Scientist: The target is COP9 signalosome complex subunit 9 from Saccharomyces, and the site spans a helical surface and neighboring loops. The binder is a nanobody.

Target sequence: MREETIRALEEPHKYHYKAEWLESKDLDERQLFEIFAFGNIKDVPEDTTLTSSMRSKLEKLTLITLSETYNELTYENIRKQCQIEDNSIIENHLIQLQDIFKVEIDSVNLSIIFLKRLDCRDVYCNERELVVIENPRVTKECLVNNLRKWKIKLKQDILDQSK

Starting nanobody: QVQLQESGGGLVQAGDSLRLSCTTSGSTSSIKLTGWFRQAPGEEREFGASITRDNLINYADSVKGRFTISRDNAKNTVYLQMNSLKAEDTAVYYCAAGYDMFNPDEEFMEYWGQGTQVTVSS

Modelled complex:
Amino acid sequence: MREETIRALEEPHKYHYKAEWLESKDLDERQLFEIFAFGNIKDVPEDTTLTSSMRSKLEKLTLITLSETYNELTYENIRKQCQIEDNSIIENHLIQLQDIFKVEIDSVNLSIIFLKRLDCRDVYCNERELVVIENPRVTKECLVNNLRKWKIKLKQDILDQSK
Amino acid sequence: QVQLQESGGGLVQAGDSLRLSCTTSGSTSSIKLTGWFRQAPGEEREFGASITRDNLINYADSVKGRFTISRDNAKNTVYLQMNSLKAEDTAVYYCAAGYDMFNPDEEFMEYWGQGTQVTVSS
Repeated sequence: MREETIRALEEPHKYHYKAEWLESKDLDERQLFEIFAFGNIKDVPEDTTLTSSMRSKLEKLTLITLSETYNELTYENIRKQCQIEDNSIIENHLIQLQDIFKVEIDSVNLSIIFLKRLDCRDVYCNERELVVIENPRVTKECLVNNLRKWKIKLKQDILDQSK
Repeated sequence: QVQLQESGGGLVQAGDSLRLSCTTSGSTSSIKLTGWFRQAPGEEREFGASITRDNLINYADSVKGRFTISRDNAKNTVYLQMNSLKAEDTAVYYCAAGYDMFNPDEEFMEYWGQGTQVTVSS
């Protein structure tokens, strides 16, 4: 794996990997960029080795994905979903993610409340075939556009057959 | 392959409580998320609440604090406890299930129940 790829996957405050995924030519690098763009820690194949910095990044990326769906998460929720052993690691991640979201810590309920979103994860829109991620998160806009393309293709196929 | 059956709807007075039940049967191993949606007459169906297998819970702002979603795995049942009901809660309530815990939106629900009517008189 190229040093440039390792540096990108470990780069502090870099949370968007769609451009690298689209431009990647090596299959192993393409798979890693796909995971870092659209996936989470649980999507890493068993035979894939991550540096500690890459793993830390993917924990943060997984936390960003959770924050896009859930307005409040307990520390236990985050430990389980991000595969983090220690709450202090979660709190360090939250500090590093201040450019992505603003949070409030509820010490009584041991939970994190997401107050404001400043950025989000990459959105998959069928730009390139996925090889690792099975169920990518798709926006309503992407879903509508895909259905529109399918409708156009179907109409054309019917017209081509009516001769 | 997966069937959802709602129950517990009915006619109640404003301020009353109701508990809806959604029982799941069939090939449920792929289900990661169960949710409740509602549709008032002449309106779009809207999200109410959802719960995952790992007990991650999401509520719409309009019901937060009044409604509680929970589950009983032994009975394959998800409950919606509705307290302090208002006339604007009158709707058909639908149970839905999907396999993507990160997408509780209607578009990502694969299985739907038939719905149960809740009517709240003022």

How do they meet?

Colleague: The binder's CDR2 loop lies against target Y70 and Q81, while CDR3 reaches from target T65 to V138 and L143. All structures and outcomes here are computed, with a model scoring the interface in place of any measurement. Numbering runs sequentially along each chain, without an antibody scheme.

Scientist: Each variant mutates the best binder so far, the template, and is compared with it. First come N58→G, D100→Q, M101→Y and F102→S. Binder N58 contacts target T69 and Y70, D100 grazes target N135, M101's backbone bonds to target Y70, and F102 covers target T65 and L66.

Colleague: This is a far poorer predicted binder, with no reliable placement on the target. Losing the aromatic ring may contribute, but no mutation is isolated.

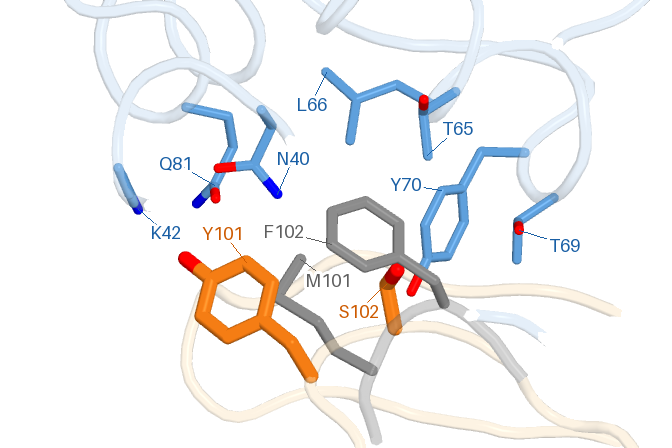
F102→S and M101→Y overlaid on the template's pose near target T65, L66 and Y70, with old side chains gray, new ones orange and target residues blue. The close-ups each come from a single predicted structure, whose polar contacts are dashed; the text counts only contacts that most of the models share.

Scientist: What about D54→P, L56→S, N58→D and E107→D? D54 pairs with target K80, L56 nestles among target Y70, L73, N77 and Q81, N58 bonds to target T69, and E107 meets target L143.

Colleague: They come out far behind in the prediction, and the pose is uncertain. Stripping CDR2 of a salt bridge and hydrophobic packing is a plausible cause.

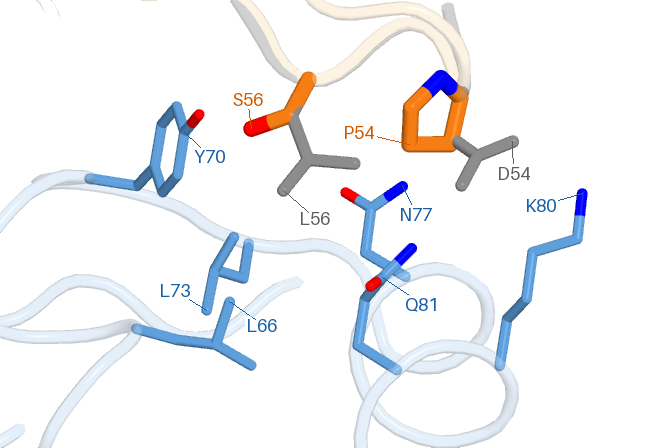
D54→P and L56→S on the template's pose, near target Y70, L73 and K80.

Scientist: And N58→F alone, replacing the amide that bonds to target T69's backbone beside Y70?

Colleague: It is computed to be strongly unfavorable. No dependable pose emerges; the ring may be too bulky for that space.

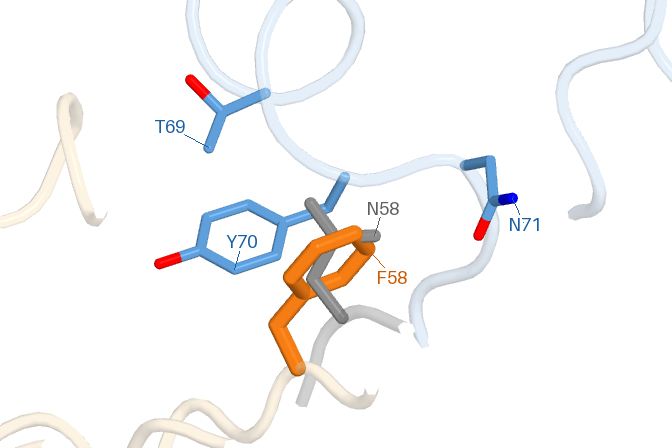
N58→F beside target T69, Y70 and N71.

Scientist: What does D100→N do in CDR3, where aspartate only brushes target N135?

Colleague: It gives a far better predicted binder, which becomes the template. N100 rests against target N135 and hydrogen-bonds to P136's backbone. Unlike aspartate, asparagine can donate a hydrogen bond, which probably suits this loop. Binder T52 also gains contact with target Y70, and binder N103 bonds to target V138's backbone.

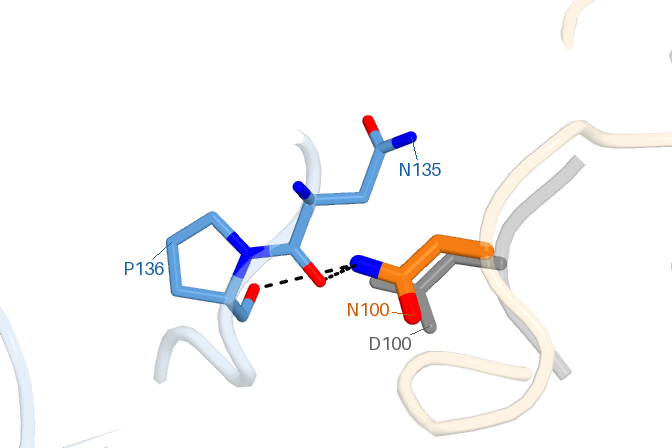
D100→N beside target N135 and P136.

Scientist: Next are F102→Y, N103→Q, P104→I and D105→E. F102 touches target T65, L66 and R137, N103 bonds to target P136 and V138, P104 meets target T69, and D105 meets target K140.

Colleague: The prediction is about level, so the template stays. Y102 reaches target N40 but loses R137, while Q103 keeps its bond to target V138 but loses P136. I104 and E105 retain their partners, so gains and losses may cancel.

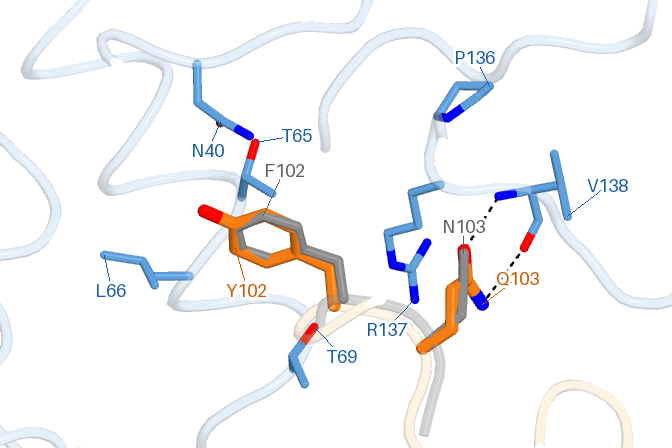
F102→Y and N103→Q near target N40, P136, R137 and V138.

Scientist: How about N55→G, N100→Y, N103→Y and P104→E? N55 skims target N77, N100 and N103 bond to the target loop around P136, and P104 leans on target T69.

Colleague: The variant is greatly inferior by the score and cannot be placed confidently. Large rings may fit poorly where amides bonded to backbone.

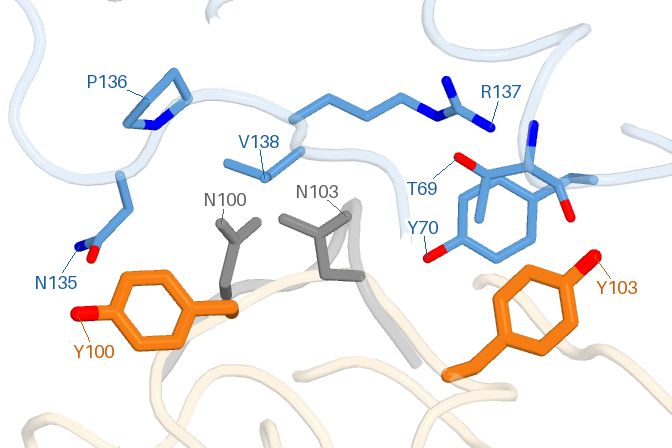
N100→Y and N103→Y on the template's pose, along target N135 to V138.

Scientist: Consider L56→F, I57→V, N58→M and Y99→W. L56 and N58 press against target Y70, I57 grazes it, and Y99 grazes target N135.

Colleague: These are predicted to destabilize the complex severely, leaving its geometry uncertain. Crowding around target Y70 is one possibility.

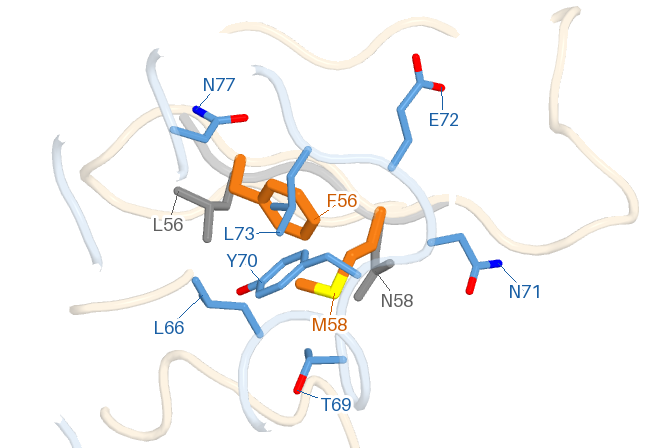
L56→F and N58→M on the template's pose, around target Y70 and L73.

Scientist: And L56→H, F102→S and P104→Q? These nonpolar residues cover target Y70, L66 and T69, respectively.

Colleague: That variant falls far behind in the prediction, without a trustworthy pose. Polar replacements probably weaken the hydrophobic packing.

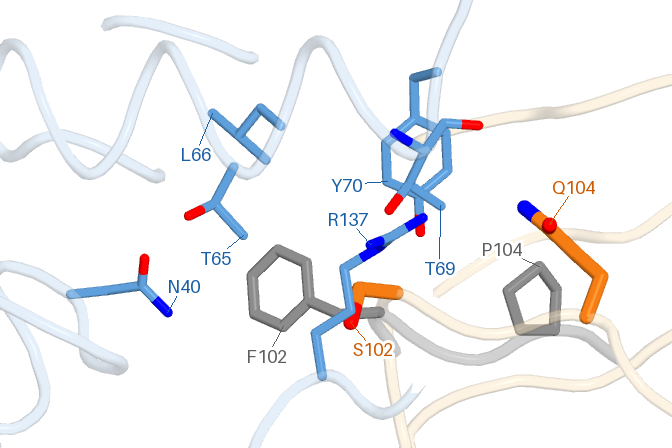
F102→S and P104→Q on the template's pose, near target T65, L66 and T69.

Scientist: What of E107→P, where glutamate lies against target L143?

Colleague: It is computed to be roughly neutral and isn't kept. Proline still touches target L143, suggesting that this template doesn't need the charge.

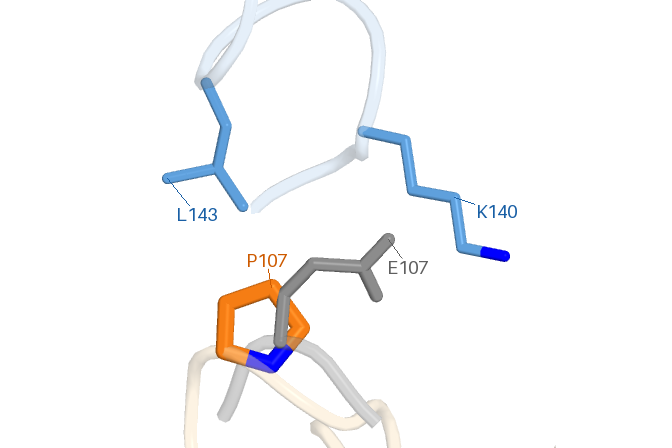
E107→P beside target K140 and L143.

Scientist: Now take D54→E, N58→A, N103→Q and F108→L. D54 pairs with target K42 and K80, N58 bonds to target T69, and N103 and F108 meet target V138.

Colleague: Together they are predicted to stabilize the complex, and all enter the template. E54 keeps target K42 and Q81 but loses K80, A58 touches target Y70, and Q103 and L108 hold target V138. The side-chain bonds from binder 58 to target T69 and from binder 100 and 103 to target P136 disappear, so the contacts don't readily explain the gain.

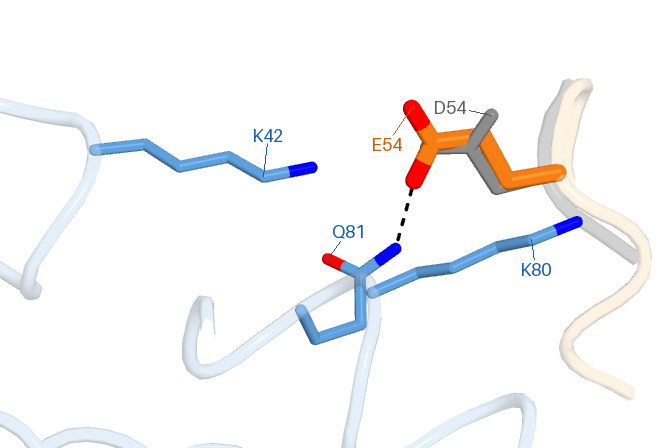
D54→E among target K42, K80 and Q81.

Scientist: What follows from L56→W, N100→P and L108→F, at positions touching target Y70, N135 and V138, respectively?

Colleague: A much poorer predicted binder results, with no settled pose. Tryptophan may crowd the target, and proline may distort CDR3.

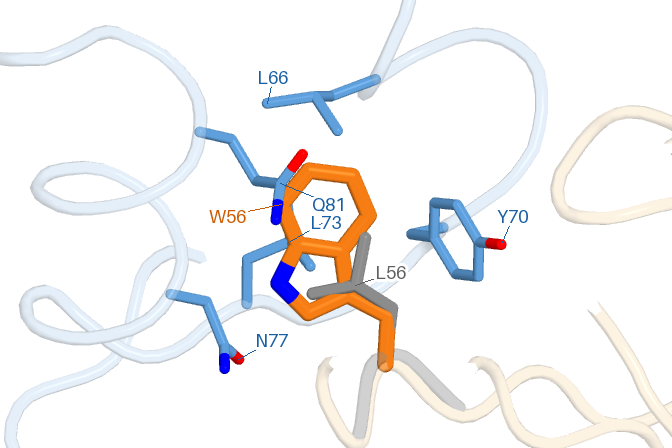
L56→W on the template's pose, near target Y70, L73, N77 and Q81.

Scientist: And L33→I, N100→I and P104→T? L33 in CDR1 brushes target Y70, N100 contacts target N135, and P104 contacts target T69.

Colleague: This variant is inferior by the score. I33 and I100 keep their contacts, but T104 scarcely reaches target T69. Losing proline's packing or rigidity may matter.

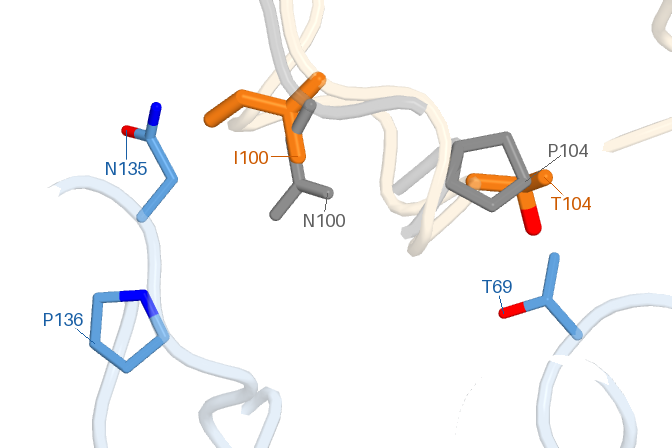
N100→I and P104→T near target T69, N135 and P136.

Scientist: How do L33→F, F102→N and Q103→R fare? L33 skims target Y70, F102 covers target T65 and L66, and Q103 bonds to target V138.

Colleague: They are computed to be highly unfavorable, and placement is unreliable. Ring loss at 102 could be responsible, as could positive charge near target R137.

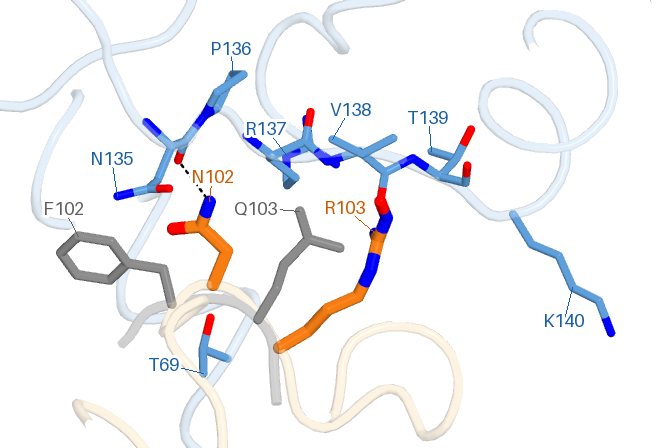
F102→N and Q103→R near target T69, R137 and V138.

Scientist: Then S30→R, F102→Y and E106→A? Only F102 has steady contacts, with target T65, L66 and T69.

Colleague: This comes out ahead in the prediction and becomes the template. Y102 adds target N40, and binder framework residue E44 gains a salt bridge to target K140. Tyrosine may help, but it also appeared in a neutral variant, so the credit is unclear.

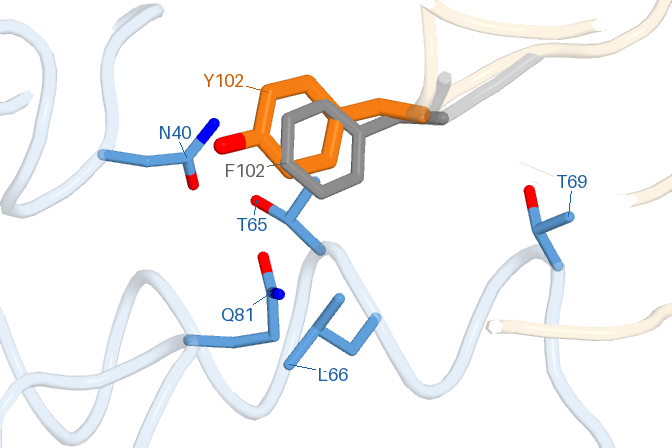
F102→Y beside target N40, T65 and L66.

Scientist: What about just L56→V? Leucine sits among target Y70, L73, N77 and Q81.

Colleague: It is predicted to destabilize the complex greatly, with no convincing pose. Valine is hydrophobic too, but shorter and branched nearer the backbone, so leucine's reach and shape probably matter.

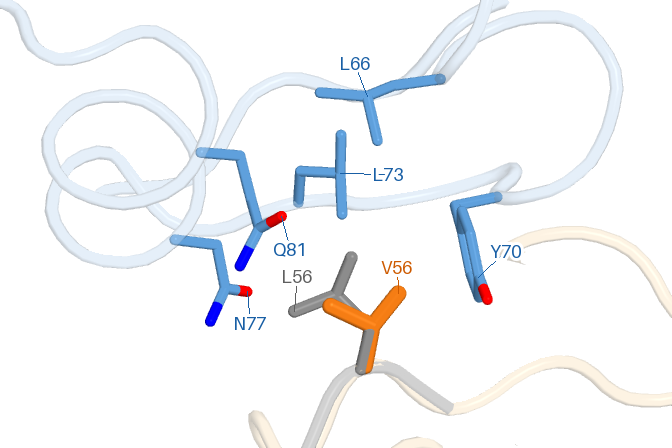
L56→V on the template's pose, among target Y70, L73, N77 and Q81.

Scientist: And A58→R, Y99→N, Y102→G and P104→W? A58 touches target Y70, Y99's backbone bonds to target N135, Y102 covers target L66, and P104 meets target T69.

Colleague: The prediction puts them far behind and leaves the pose unresolved. They may empty the ring's space while crowding its surroundings.

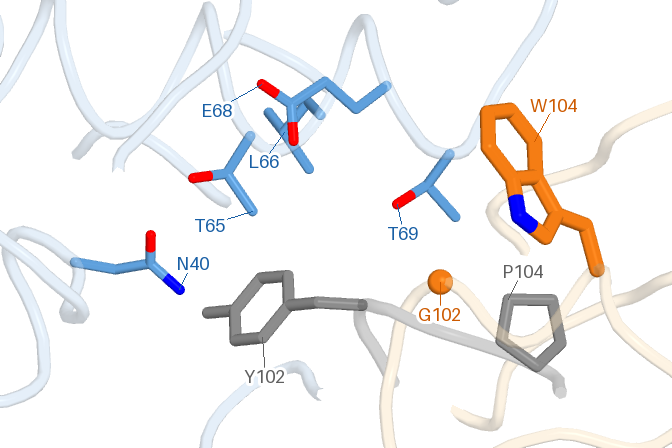
Y102→G and P104→W near target T65, L66 and T69.

Scientist: Take L33→F, Y102→F and E107→D. L33 grazes target Y70, Y102 reaches target N40, and E107 now pairs with target K140 beside L143.

Colleague: The result is far inferior by the score. F33 loses target Y70, F102 loses target N40, and D107 merely brushes target K140. Any of these losses could contribute.

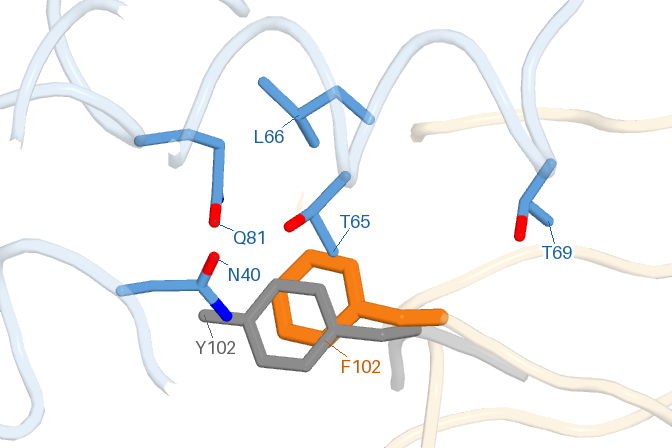
Y102→F beside target N40, T65 and L66.

Scientist: How about I57→A, M101→L and Y102→G? I57 skims target Y70, M101's backbone bonds to it, and Y102 covers target N40, T65 and L66.

Colleague: That is a far poorer predicted binder, lacking a reliable pose. Ring removal is again a suspect, though never tested alone.

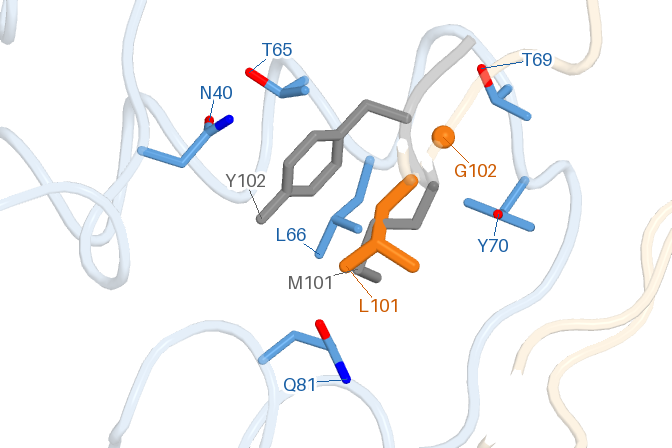
Y102→G and M101→L on the template's pose, near target T65, L66 and Y70.

Scientist: Which design is best overall?

Colleague: The one carrying S30→R, D54→E, N58→A, D100→N, F102→Y, N103→Q, E106→A and F108→L. It is a far better predicted binder than the start, with a confidently modelled interface.

Final sequence: QVQLQESGGGLVQAGDSLRLSCTTSGSTSRIKLTGWFRQAPGEEREFGASITRENLIAYADSVKGRFTISRDNAKNTVYLQMNSLKAEDTAVYYCAAGYNMYQPDAELMEYWGQGTQVTVSS

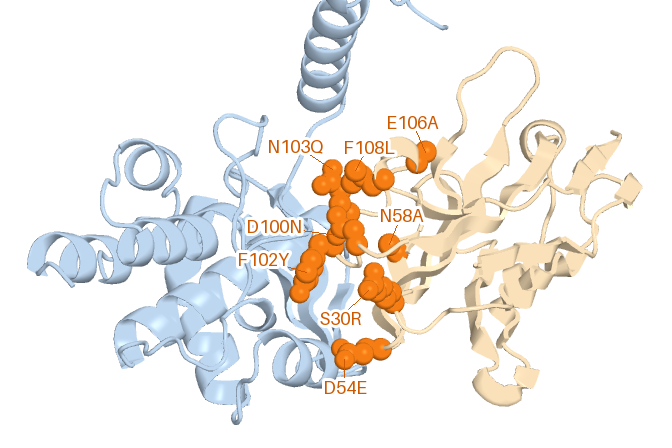
The whole final complex, with the target pale blue, the binder pale orange and side chains that differ from the start as orange spheres.

Scientist: So what does this target want from a binder?

Colleague: In CDR2, the predictions favor an acid at 54 near target K42 and Q81, leucine at 56 against target Y70 and L73, and a compact side chain such as alanine at 58. In CDR3, they favor asparagine at 100 by target N135, an aromatic ring at 102 over target T65 and L66, and an amide at 103 for target V138's backbone. Proline or isoleucine at 104 covers target T69, and a hydrophobe at 108 covers target V138.

Single mutations argue against valine at 56, phenylalanine at 58 and aspartate at 100. Less directly, the combined variants suggest avoiding polar or aromatic residues at 56, long side chains at 58, and loss of the ring at 102.